# Shaping a minibinder against an Arthrobacter PRC-barrel protein

A loop leucine, set between a glycine and a second leucine, is the landmark of this site on a PRC-barrel domain-containing protein from Arthrobacter. An 82-residue minibinder gathers side chains from its third and fourth helices around it.

Target sequence: MTQRQDIHELQDATAWDSKDHKLGLVGQVHRDKDTGRLAWITVSLGLLETREHFIPLAGARVEGTNVHVAYDHDTIKDSPHIDIEPEMGLSPDDEAKLSRYYGL

Starting binder: MNDLEIILLKLKIKLGIDNPVFKEAYDEIMAAAKKTDDIYEVAAVHNEAMEKAGEKDSDVYDIFFDFFQAFMKEYNEIKAQQ

A model of the two together, with the target as the first chain:
């Protein structure tokens, strides 16, 4: 993350993949439990799709209402399924699974 | 012709998309809309066709994003009138 972390700047942002193709609107924003920094966003990749994919903010570039993530559409599409309850944080086990997938 | 078919045809004409990979996917989506007026069933076909198309040519992801945004706008306007 190369900018000040402000959850409001991300909550209505459009996400773009590493090839600068649009992914969708940012759904949820999640913090790293240890550092408190914004570490993950979610997007839905399809029409009326309720499943959201977690994408690391590591290596992301935020420009106004746009966030450019460091992974391409196909990588994000194949990311692990995470079932998350409303108002619940990302569990340590799920965060480890995601970090392992993305090579973090 | 149901509402989903009408929207799909309107957007095909309006957007004039010339990408052959998108055109193939559009035909699959239209075929689904001819069989059902359930937007969730058509959306599932759309999403599957989009991912298949994107594996062939990742530039289509931007085309699909713009297409389904326009589609949902039209669909929501129709539903707001009902």
């Amino acid at each position: 993350m190369t900018q000040r972390q402000d959850i409001h700047e991300l909550q209505d942002a459009t996400a773009w993949d590493s090839k600068d193709h649009k992914l969708g609107l940012v759904g949820q924003v999640h913090r790293d439990k240890d550092t408190g920094r914004l570490a993950w966003i979610t997007v839905s990749l399809g029409l009326l799709e309720t499943r959201e994919h977690f994408i690391p903010l590591a290596g992301a570039r935020v420009e106004g209402t746009n966030v450019h993530v460091a992974y391409d559409h196909d990588t994000i599409k194949d990311s692990p399924h995470i079932d998350i309850e409303p108002e619940m944080g990302l569990s340590p086990d799920d965060e480890a699974k995601l970090s392992r997938y993305y090579g973090l | 012709m149901n509402d989903l078919e009408i929207i799909l045809l309107k957007l095909k004409i309006k957007l004039g998309i010339d990408n052959p990979v998108f055109k193939e996917a559009y035909d699959e989506i239209m075929a689904a809309a001819k069989k059902t007026d359930d937007i969730y069933e058509v959306a599932a076909v759309h999403n599957e066709a989009m991912e298949k198309a994107g594996e062939k040519d990742s530039d289509v992801y931007d085309i699909f994003f713009d297409f389904f945004q326009a589609f949902m706008k039209e669909y929501n306007e129709i539903k707001a009138q009902q």

That leucine is the target's L47, flanked by G46 and L48. The binder also meets a polar target loop carrying H21 and K22, the adjoining strand at G24, and a helix bearing H73, D74 and K77.

All structures and changes in binding here are computed, not measured. Each step applies one or two swaps to the baseline, the best design so far.

## Step 1: D62T

With D62T, the binder's predicted hold on the target loosens sharply. On helix 4, D62 lies against the target's H21 and hydrogen-bonds to both H21 and the K22 backbone. The threonine variant has no reliable pose, so we can only infer that this design depends on those bonds. The baseline stands.

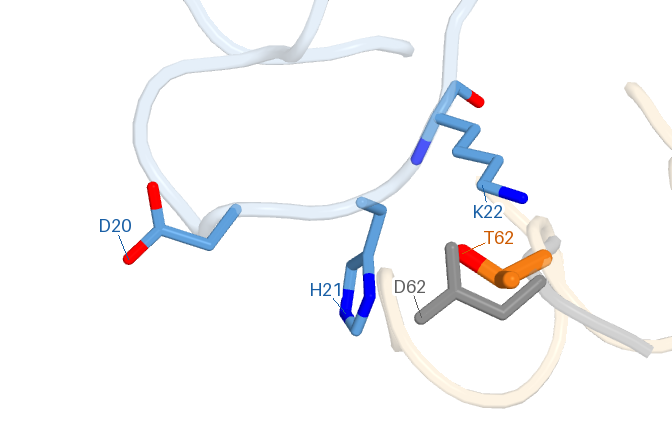
D62T overlaid on the earlier pose, with the old side chain gray, the new one orange, and target D20, H21 and K22 blue. Each close-up shows one of several predicted models, with close polar atoms joined by dashes; the text follows the consensus of the predictions, so the two can differ.

## Step 2: A43L and F68L

Together, A43L and F68L greatly reduce predicted affinity for the target. A43 on helix 3 touches the target's L47 and L48, while F68 on helix 4 touches L47. Leucine may crowd the loop where alanine fits, but the variant cannot be placed with confidence, and neither swap is tested alone. Both are dropped.

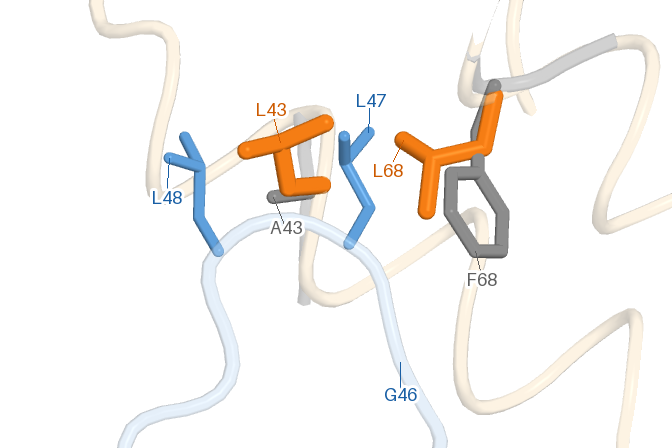
A43L and F68L overlaid on the earlier pose, beside target G46, L47 and L48.

## Step 3: D59S

Our model suggests that D59S has little effect on recognition of the target. D59, on helix 4, rests against the target's H21 and hydrogen-bonds to it, whereas serine only grazes it. That bond appears dispensable, but with no clear gain the baseline keeps aspartate.

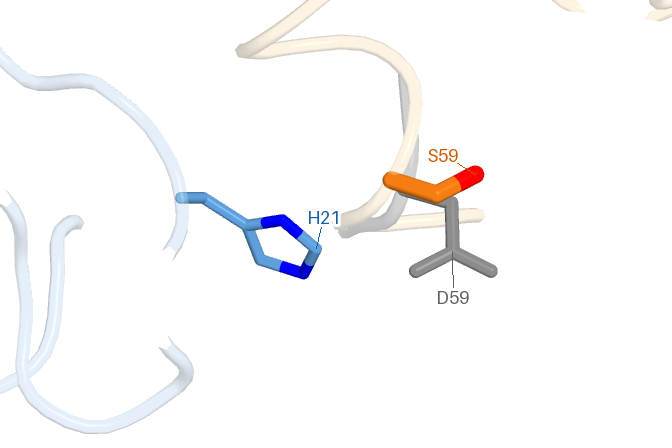
D59S beside target H21.

## Step 4: E51L

With E51L, the modelled hold becomes much looser. E51, on helix 3, hydrogen-bonds to the target's H73 and lies against H73 and K77, though close to the like charge of D74. Leucine removes that repulsion yet yields no dependable pose, suggesting that a polar partner for this helix matters more. E51 stays.

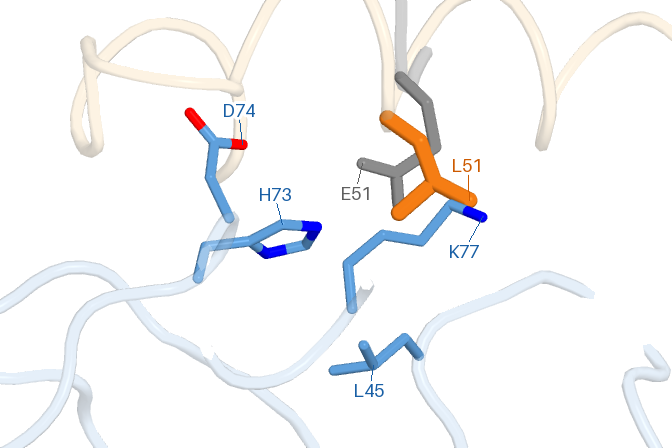
E51L overlaid on the earlier pose, near target H73, D74 and K77.

## Step 5: F68V

The F68V substitution enhances predicted affinity. Valine keeps the contact with the target's L47, and the surrounding packing shifts: binder M50, F65 and F71 now reach target G46, T14 and L47, respectively. Binder N47 stops packing against L47 but still bonds to its backbone. Removing the bulky ring may let the helices settle better around the loop. This becomes the baseline.

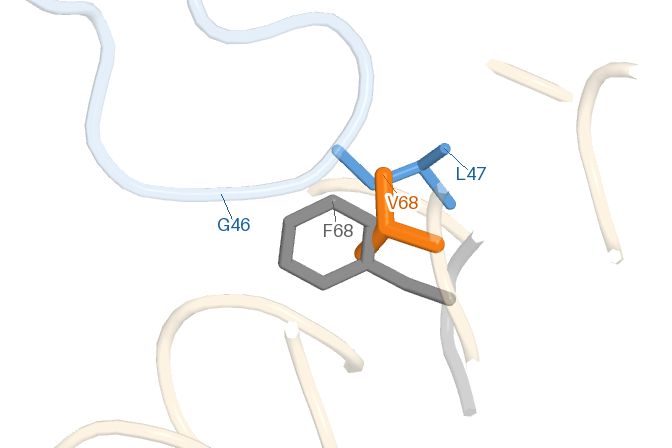
F68V beside target G46 and L47.

## Step 6: N47Y and D62L

Our model suggests that N47Y with D62L severely hinders recognition. In the baseline, N47 on helix 3 touches the target's G46 and hydrogen-bonds to E49 and the L47 backbone, while D62 bonds to the target's K22 backbone. Two compact polar anchors go at once and no credible pose emerges, so their costs cannot be separated. Neither swap is kept.

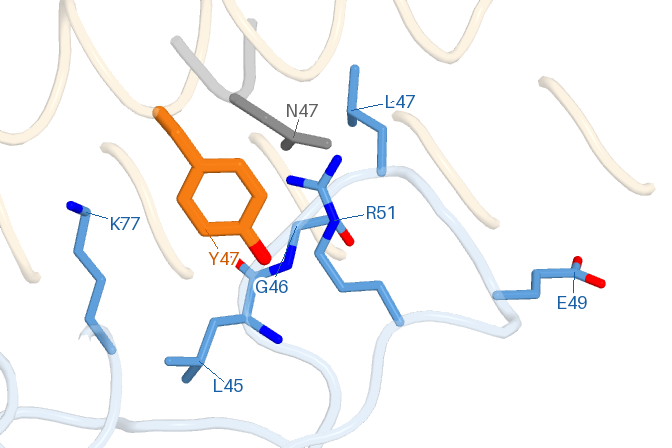
N47Y among target residues including G46, L47 and E49.

## Step 7: A43M and F65D

With A43M and F65D, the predicted hold weakens drastically. Methionine adds bulk beside the target's leucine pair, and aspartate puts a charge where the F65 ring, on helix 4, covers the target's T14, K22 and G24. Either could be harmful, and the pose is too uncertain to tell. The baseline is retained.

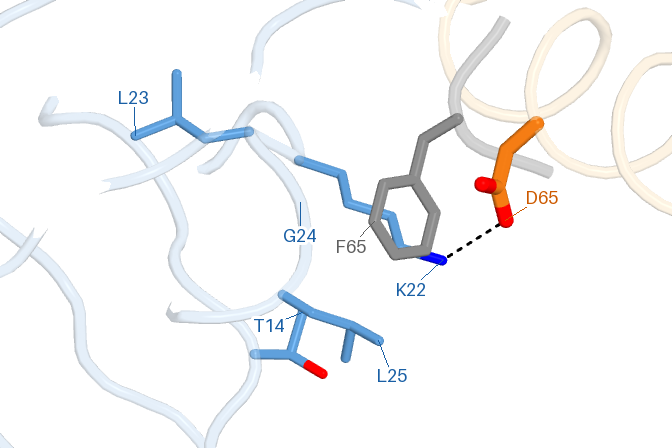
F65D near target T14, K22 and G24.

## Step 8: Y40E and D62Y

The Y40E and D62Y substitutions reduce computed affinity by a wide margin. Y40, on helix 3, leans on the target's L48, an unlikely partner for charged glutamate. Tyrosine at 62 brings a large ring where aspartate fits against the target's H21 and K22 backbone. Without a trustworthy pose both explanations remain guesses, and the pair is discarded.

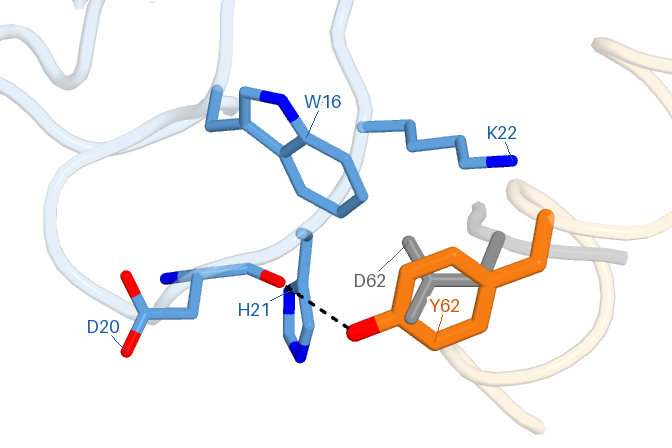
D62Y near target W16, D20, H21 and K22.

## Step 9: F65E

Our model suggests that F65E strongly hinders recognition. Glutamate still touches the target's K22 but loses T14 and G24, and binder E51 no longer packs against the target's H73. No salt bridge to the lysine appears in return. This strand surface seems to prefer a broad nonpolar face, which can lie close over a glycine, so F65 stays.

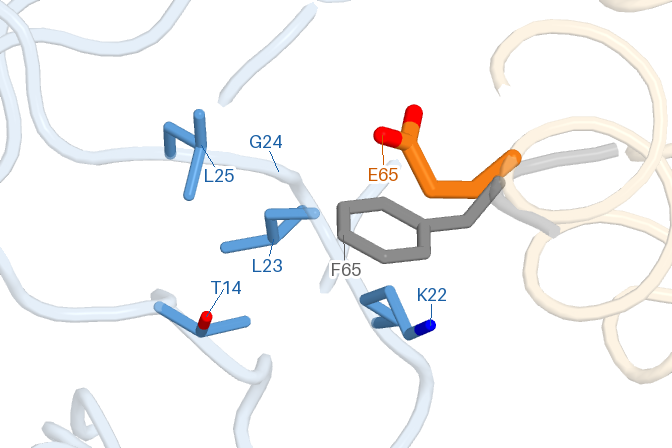
F65E beside target T14 and the stretch from K22 to L25.

## Step 10: N47V

With N47V, the binder's hold is expected to loosen greatly, and no convincing pose is found. Valine is near asparagine in size, but its side chain cannot hydrogen-bond to the target's E49 or L47 backbone. The amide probably matters because even a leucine-rich loop has polar backbone groups to satisfy. N47 is retained.

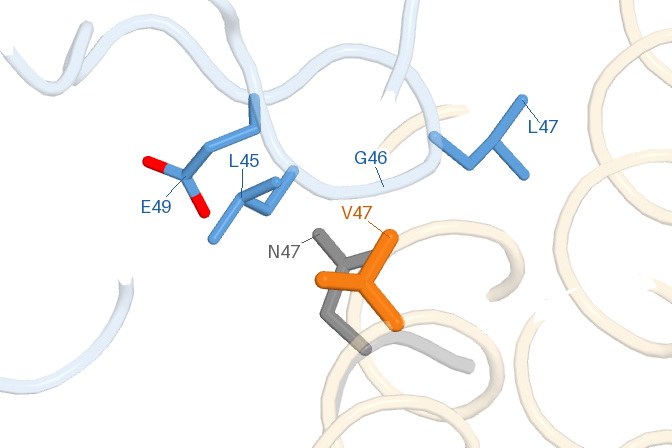
N47V overlaid on the earlier pose, with target L45, G46, L47 and E49.

## Step 11: D62F

The D62F substitution sharply reduces predicted affinity and leaves the binder's placement uncertain. Phenylalanine cannot reproduce aspartate's hydrogen bond to the target's K22 backbone, and its ring may be too large beside H21. The baseline is unchanged.

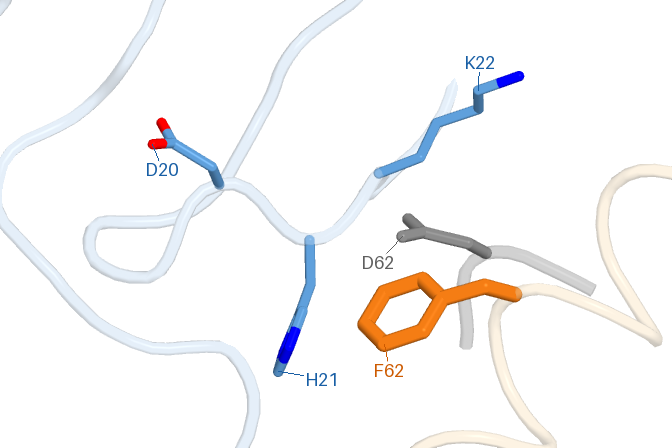
D62F beside target D20, H21 and K22.

## Step 12: D62E

Our model suggests that D62E greatly impairs recognition. Glutamate forms a salt bridge with the target's K22 but gives up the backbone bond and the H21 contact. Binder M50 and F65 also lose touch with target G46 and T14, respectively. Since the charge is the same, the extra length is the likely problem. The swap is dropped.

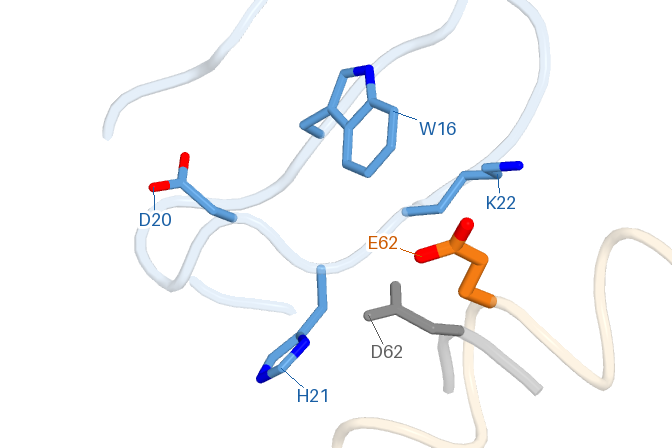
D62E with target W16, D20, H21 and K22.

## Step 13: A43M

With A43M alone, the computed hold is far looser. Alanine's methyl group sits against the target's L47 and L48, and methionine gives no reliable pose, presumably for lack of room. This swap could by itself account for step 7, although that does not clear F65D. A43 stays.

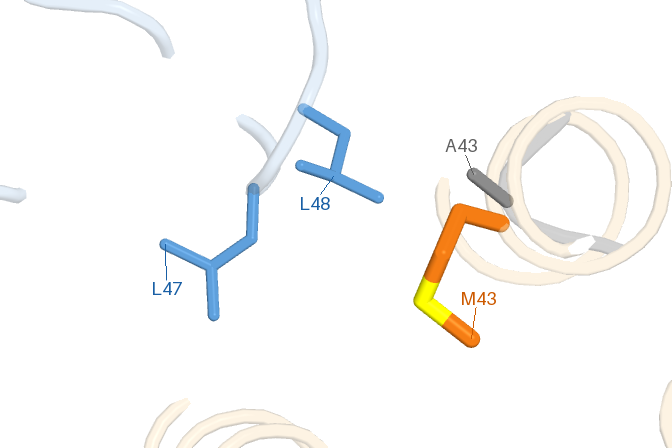
A43M beside target L47 and L48.

## Step 14: D62T

The D62T substitution, now made alongside V68, enhances predicted affinity. Threonine preserves the hydrogen bond to the target's K22 backbone and rests against K22 instead of H21. It joins the baseline.

The same swap is very costly in step 1, and the two backgrounds differ only by F68V. With V68 present, D62 already lacks its hydrogen bond to H21, so threonine may have less to replace.

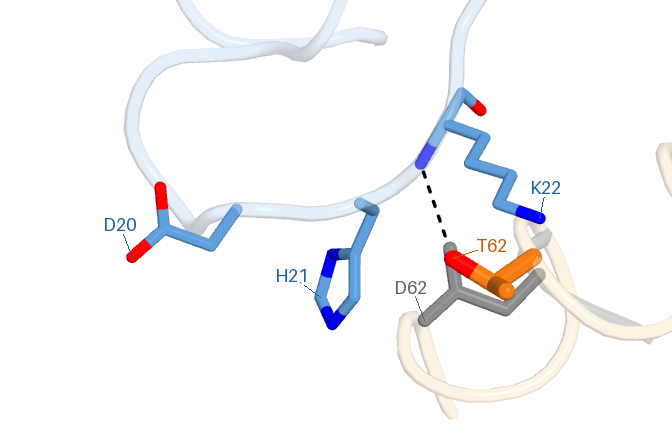
D62T beside target D20, H21 and K22.

## Step 15: V60I

Our model suggests that V60I hinders recognition. Neither valine nor isoleucine makes a persistent target contact from this helix 4 position, so the contacts do not explain the loss. The baseline keeps V60.

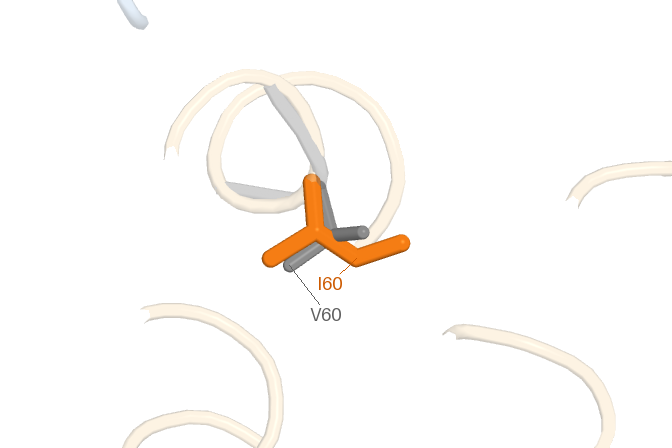
V60I, with no target residue close enough to be drawn.

## Step 16: D59S and V68Q

With D59S and V68Q, the predicted hold tightens. Serine gives up the hydrogen bond to the target's H21, while glutamine keeps the contact with target L47 and extends to G46, which binder M50 no longer touches. The neutral result in step 3 hints that glutamine's reach supplies the gain, but neither swap is isolated on this background. Both are carried forward.

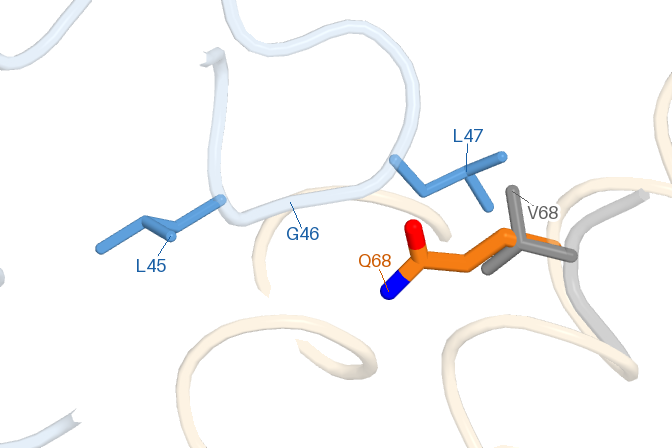
V68Q beside target L45, G46 and L47.

## The final design: D59S, D62T and F68Q

The design from step 16 is the best overall. Its predicted binding is far better than the start's, and its interface is modelled with confidence.

Final binder: MNDLEIILLKLKIKLGIDNPVFKEAYDEIMAAAKKTDDIYEVAAVHNEAMEKAGEKDSSVYTIFFDFQQAFMKEYNEIKAQQ

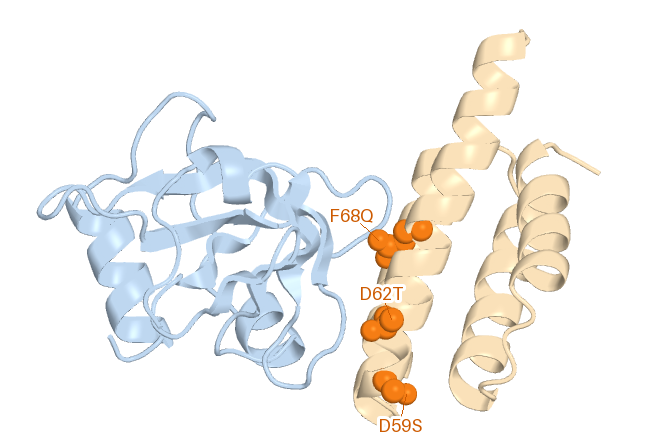
The final complex, with the target pale blue, the binder pale orange, and side chains that differ from the start as orange spheres.

## What this target wants

The predictions favor a largely nonpolar cradle for the target's L47 and L48, built from binder I39, Y40, A43, H46, F71 and M72, although of these only A43 is tested alone. Position 43 does best small, and binder position 47 as an asparagine that bonds to the loop backbone. At 68, valine is preferred to phenylalanine, and glutamine, paired with S59, does better still.

Around the target's K22, the models favor an aromatic ring at binder position 65 and a short hydrogen-bonding side chain at 62, either aspartate or threonine depending on the background. Binder D66 adds a salt bridge whose value is untested. Binder E51 and Y61 supply hydrogen bonds to the target's H73 and D74.

The predictions argue against bulk at 43, long or aromatic side chains at 62, negative charge at 65, isoleucine at 60, and nonpolar replacements at 47 or 51.